Side-chain changes in a minibinder against an SCP2 domain

The target is an SCP2 sterol-binding domain-containing protein from a Betaproteobacteria bacterium.

Target sequence: MIERLAERVNGDPAIVRWGREMHETFMLEVGKTQYLVTVRAGLIERVEKGPFAMRSWRFAIRASEQCWAQFWRSPPAPGWHDLFALLRRGEVKLEGDQRVLWAYLLYLKLALAALRQ

Starting binder: MTEEEVKRGEKRYKELVEKRGLKSIDEMVEVLAEYAKDDDELIFAFVAYLFEDSGYSLEEIGEIIKRVLKRAEELEQ

A model of the two together, with the target as the first chain:
Amino acid sequence: MIERLAERVNGDPAIVRWGREMHETFMLEVGKTQYLVTVRAGLIERVEKGPFAMRSWRFAIRASEQCWAQFWRSPPAPGWHDLFALLRRGEVKLEGDQRVLWAYLLYLKLALAALRQ
Amino acid sequence: MTEEEVKRGEKRYKELVEKRGLKSIDEMVEVLAEYAKDDDELIFAFVAYLFEDSGYSLEEIGEIIKRVLKRAEELEQ
């Protein structure tokens, strides 16, 4: 599922444009599984599946499998569609340099939502 | 963030605005660039204020936070 992120995002200019200034690697944690996602100018350059040792990232977005399952439903219930709401409720946890996340929140919301079927 | 963390950040945000007499987004960008580099609770309170209380779009908030980041880099040089 997460391995399809590049396919879903890179083919959609409406998503890519919101990340055109973003050049970061972030960690996405889905339950016990970690992924490193490298973004370059809004394109998903690489998605690597963990586990990892001796790796670093600018920020991390962590949530349970149950939380991500609710977010990735098509359509999600209200309150589960919006990344900001999940962060505010503590269903999604942030670590690292959160300012970068806030700067690109629209991009991240659209990119992650692109995994919905 | 926990409910406690959110409320703590909101309190500190309001106190900062009052203490510094902050009246504009430009003033907030300057202060956040200077003080809130690693203060996640304060940054979240600002984002929440923009999004929930002031009706800014995620696009607008993103541009504002990019200004904070750019200014913070300038101050470190």

All structures and binding outcomes here are computational predictions, and none has been measured.

Trial 1. A36D puts an acid in the binder's second helix, where alanine only grazes the target's R99. The result is predicted to bind more tightly than the starting design. D36 makes no lasting contact with the target, so the contacts leave the gain unexplained. This design becomes the parent, the best so far, on which new changes are made.

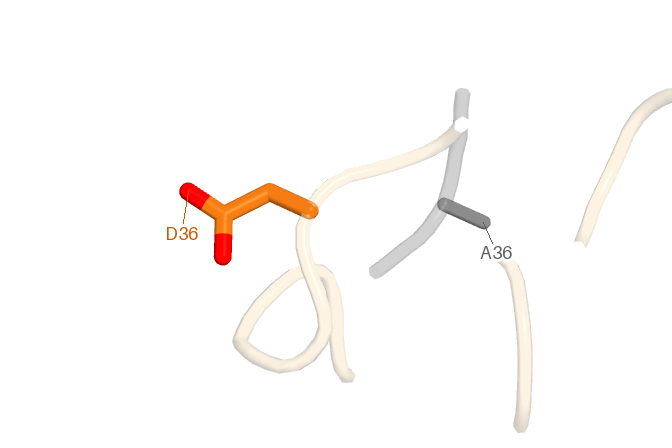
A36D, with the old binder overlaid on the new pose and no target residue near enough to draw; close-ups show old side chains in gray, new ones in orange and target residues in blue. The close-ups each come from a single predicted structure, whose polar contacts are dashed; the description keeps to bonds found in a majority of the models.

Trial 2. L69Y replaces a leucine in the binder's fourth helix that rests against the target's R99 and V100. Modeling suggests that the binder loses much of its affinity. No reliable pose emerges, but a stiff, bulky ring may fit poorly where leucine sits.

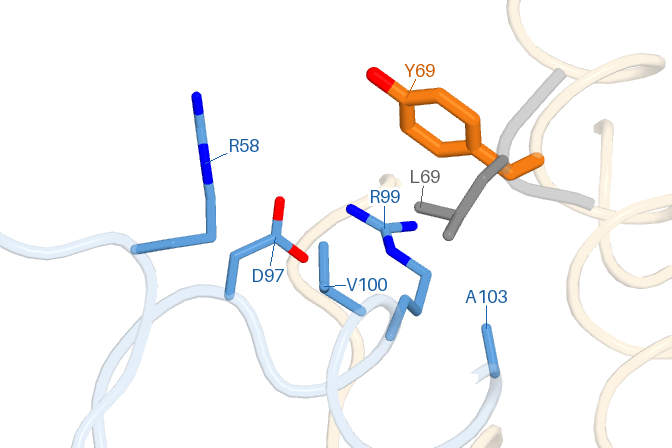
L69Y with the target's R99, V100 and A103.

Trial 3. K66Y, also in the fourth helix, replaces a lysine that forms a salt bridge with the target's E21 and lies against Y104. The complex is predicted to be far less stable. Its pose is uncertain, though losing the positive charge that pairs with E21 is a likely cause.

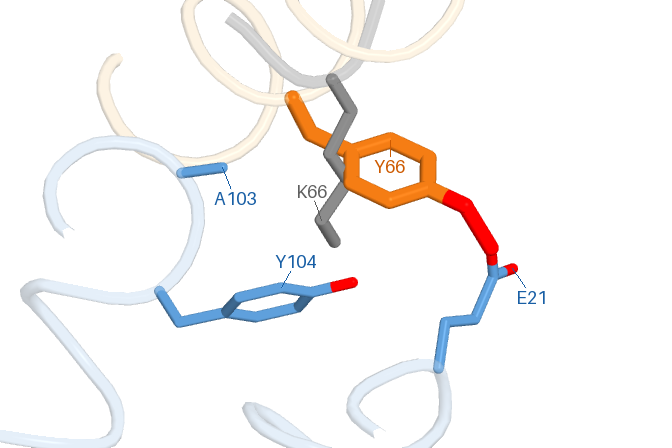
K66Y with the target's E21, A103 and Y104.

Trial 4. M1T alters the binder's first residue, whose backbone hydrogen-bonds to that of the target's L87. Predicted affinity stands about level with the parent's. T1 keeps no steady contact, while the binder's E10 gains a salt bridge to the target's R88 and its F44 reaches L87, perhaps compensating. The parent stays.

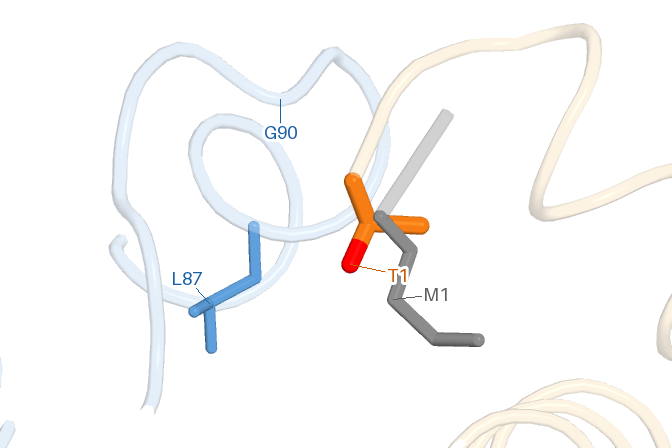
M1T with the target's L87 and G90.

Trial 5. K66I puts a branched hydrophobe in place of the lysine touching the target's E21 and Y104. Predicted binding worsens sharply. I66 still meets Y104, but the salt bridge is gone. Elsewhere, the binder's F51 gains the target's L105, I43 loses W102, and E63 no longer sits near the like-charged E21. Hydrophobic contact apparently cannot replace lysine's charge pair.

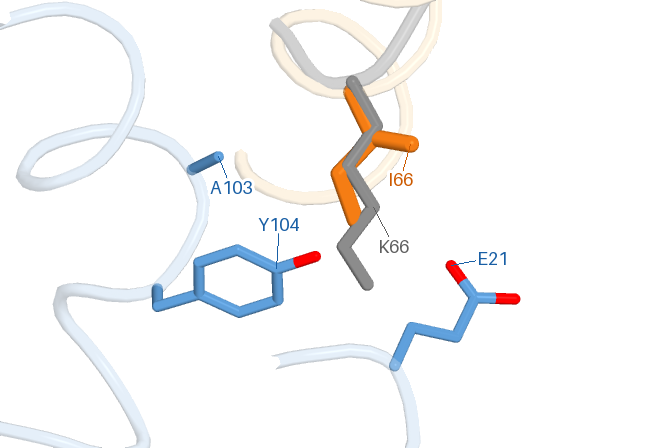
K66I with the target's E21, A103 and Y104.

Trial 6. L69F tries a ring without a hydroxyl where leucine meets the target's R99 and V100. This variant is predicted to be a much looser binder than the parent. It has no dependable pose, as with tyrosine, which points to the ring's size or shape as the difficulty.

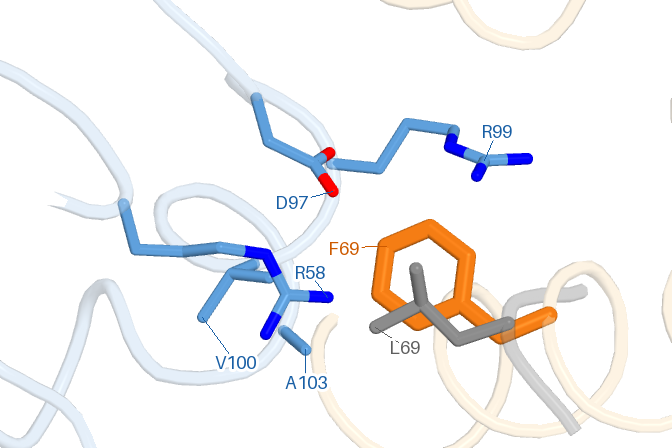
L69F with the target's R99, V100 and A103.

Trial 7. I43S+E59Q+K66M changes three binder residues: I43, in the third helix, touches the target's R99 and W102; E59, in the fourth, touches W18; and K66 pairs with E21. Modeling suggests a large loss of affinity. The pose is unresolved and no single change can be blamed, although removing K66's charge fits the earlier losses.

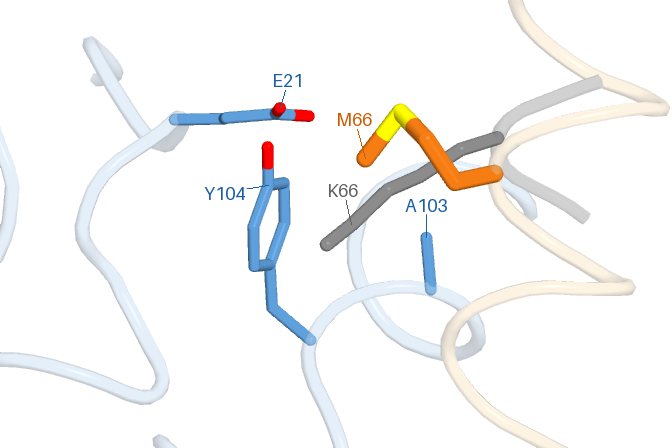
K66M with the target's E21, A103 and Y104.

Trial 8. M1V+L58Y+L69F alters the residue bonded to the target's L87, a fourth-helix leucine touching L106, and the leucine beside R99 and V100. The modeled complex is much less stable. Yet Y58 hydrogen-bonds to the target's D82 and touches L105, L106 and K109, F69 adds A103, and F51 gains L105. Meanwhile V1 makes only glancing contacts, D40 loses its hydrogen bond to the target's Q98, and I43 loses W102. L69F, costly alone, may be enough to explain the drop; new contacts do not guarantee a gain.

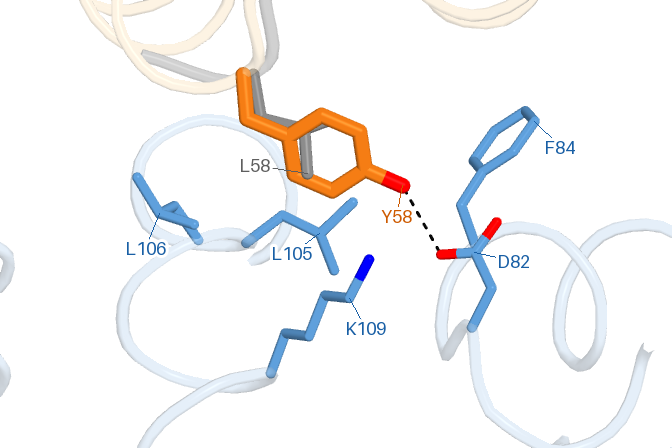
L58Y with the target's D82, L105, L106 and K109.

Trial 9. E52Q neutralizes a third-helix glutamate that lies against the target's R88 in a salt bridge. Predicted affinity falls below the parent's. Q52 merely brushes the target's F84 and R88, while the binder's F51 gains W102 and L105 and its I43 loses W102. Glutamine has nearly glutamate's shape, so the charge probably matters.

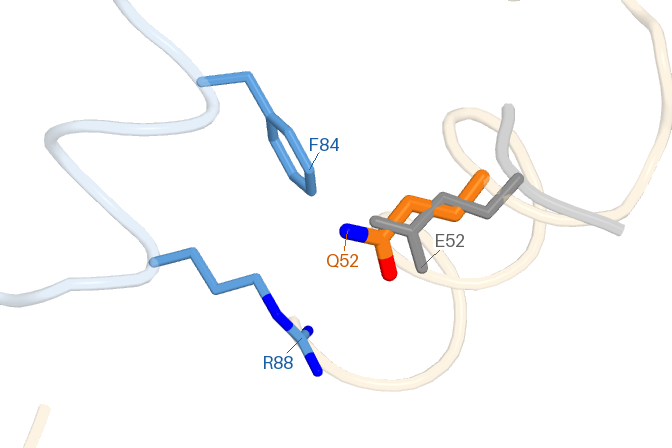
E52Q with the target's F84 and R88.

Trial 10. V47Y enlarges a third-helix valine that sits against the target's W102. Binding is predicted to worsen greatly. The model settles on no trustworthy pose; plausibly there is too little room beside the tryptophan for tyrosine.

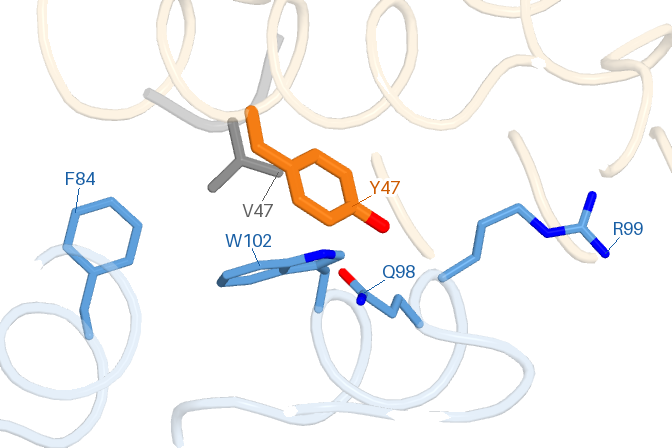
V47Y overlaid on the parent's pose, with the target's F84, R99 and W102.

Trial 11. F51L+E52R+K66L replaces a third-helix ring touching the target's F84, along with the residues that pair with its R88 and E21. The resulting binder is expected to be far looser than the parent. No pose is reliable. Both salt bridges are removed and arginine would probably repel R88, but the three effects cannot be separated.

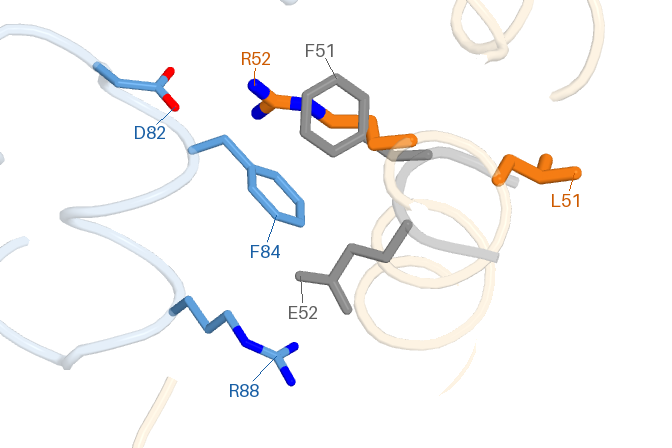
E52R and F51L overlaid on the parent's pose, with the target's D82, F84 and R88.

Trial 12. I43L swaps the isoleucine against the target's R99 and W102 for its isomer. Modeling suggests that the binder gains affinity. L43 keeps both contacts and adds the target's Q98. Leucine branches farther from the backbone, which may fit this surface better, and it generally suits helices. This design becomes the parent.

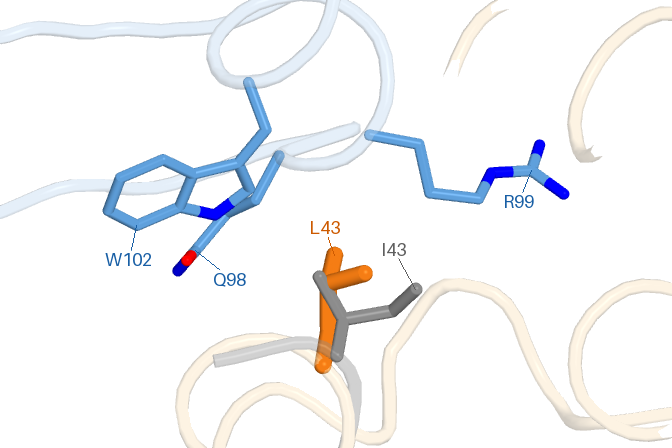
I43L with the target's Q98, R99 and W102.

Trial 13. F51Y adds a hydroxyl to the ring touching the target's F84. The complex is predicted to be about equally stable. Y51 still meets F84, so the ring probably does the work. The parent is unchanged.

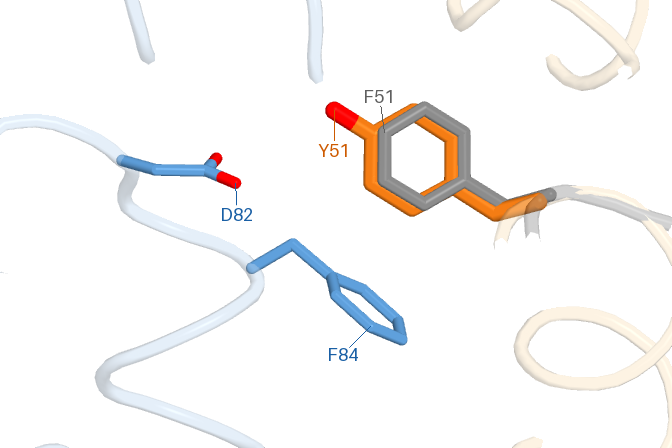
F51Y with the target's D82 and F84.

Trial 14. F51K replaces that ring beside the target's F84 with a flexible, charged chain. Predicted affinity stands far below the parent's. The pose is uncertain, but the contrast with tyrosine suggests that F84 needs a broad, largely nonpolar partner.

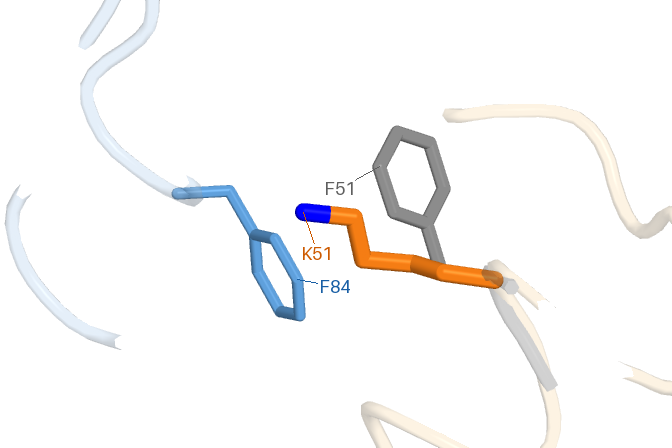
F51K overlaid on the parent's pose, with the target's F84.

Trial 15. E59Y puts a ring where glutamate lies against the target's W18. Predicted binding holds at about the same level. Y59 touches W18 too, suggesting a tolerant position with little to gain from an aromatic. The change is not carried forward.

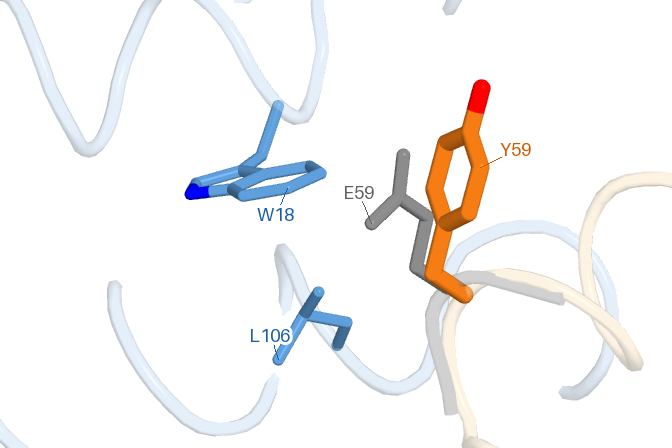
E59Y with the target's W18 and L106.

Trial 16. L43E places an acid where leucine meets the target's Q98, R99 and W102. This variant is predicted to bind much more loosely than the parent. E43 forms a salt bridge with R99 but loses Q98 and W102. The pose shifts, and the binder's M1 and D40 lose contacts with L87 and Q98, respectively. A new charge pair apparently cannot repay the lost hydrophobic packing.

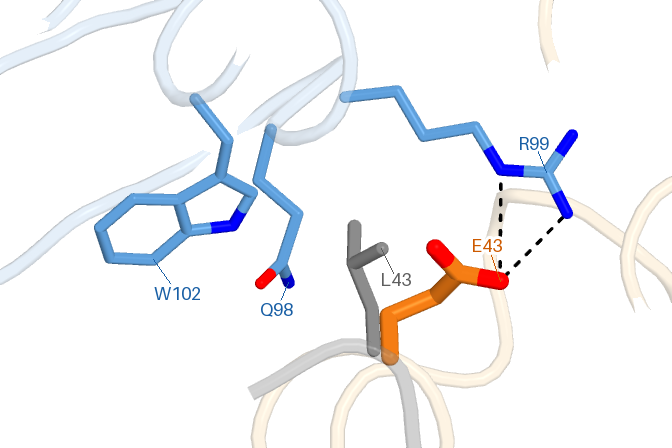
L43E with the target's Q98, R99 and W102.

Trial 17. D36A+D40K+F51Y restores alanine where aspartate has no steady contact, reverses the charge of a third-helix residue hydrogen-bonded to the target's Q98, and revisits the ring beside F84. Modeling suggests a gain in affinity over the parent. A36 now rests against the target's R99, K40 touches Q98 without the hydrogen bond, and Y51 keeps F84. F51Y alone is about neutral, and position 36 earlier favored aspartate, so D40K is a candidate, but no trial isolates it. All three changes are kept.

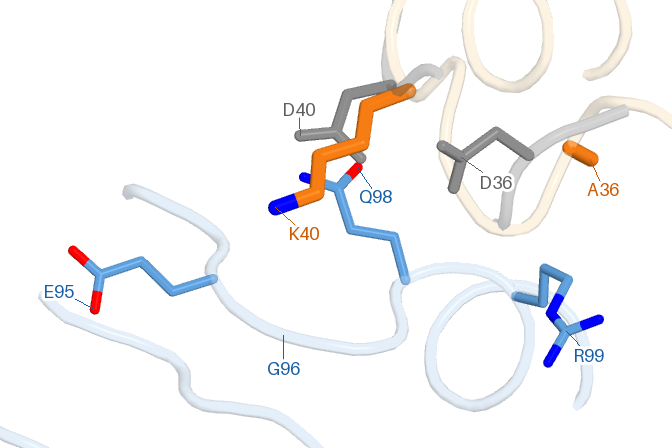
D40K and D36A with the target's E95, G96, Q98 and R99.

This last design is the best overall. It differs from the start by D40K+I43L+F51Y and is predicted, with a confidently modeled interface, to bind far more tightly.

Final binder: MTEEEVKRGEKRYKELVEKRGLKSIDEMVEVLAEYAKDDKELLFAFVAYLYEDSGYSLEEIGEIIKRVLKRAEELEQ

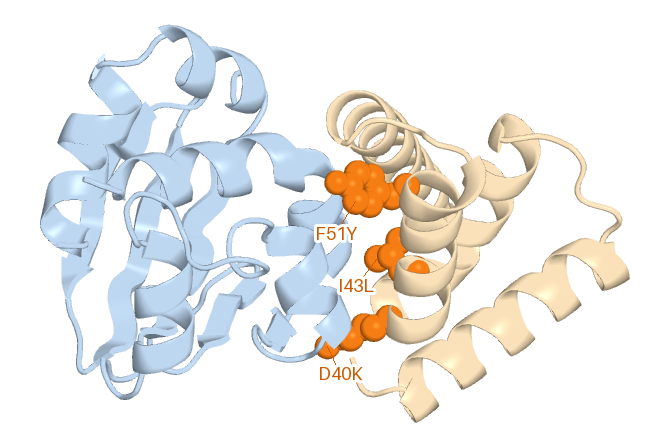
The final complex, with the target in pale blue, the binder in pale orange and side chains that differ from the start as orange spheres.

Against this target, the predictions favor well-fitted hydrophobic side chains on the binder's third and fourth helices, supported by two salt bridges. Leucine at 43 covers the target's Q98, R99 and W102, compact valine at 47 meets W102, and leucine at 69 meets R99 and V100. Position 51 favors phenylalanine or tyrosine against the target's F84. The binder's F44 and I65 also touch W102 but remain untested. Glutamate at 52 and lysine at 66 supply the charges that pair with the target's R88 and E21.

Positions 1 and 59 appear more forgiving, and alanine at 36 with lysine at 40 is supported only in combination. The predictions argue against aromatic rings at 47 or 69, an acid at 43, lysine at 51, and giving up either salt bridge.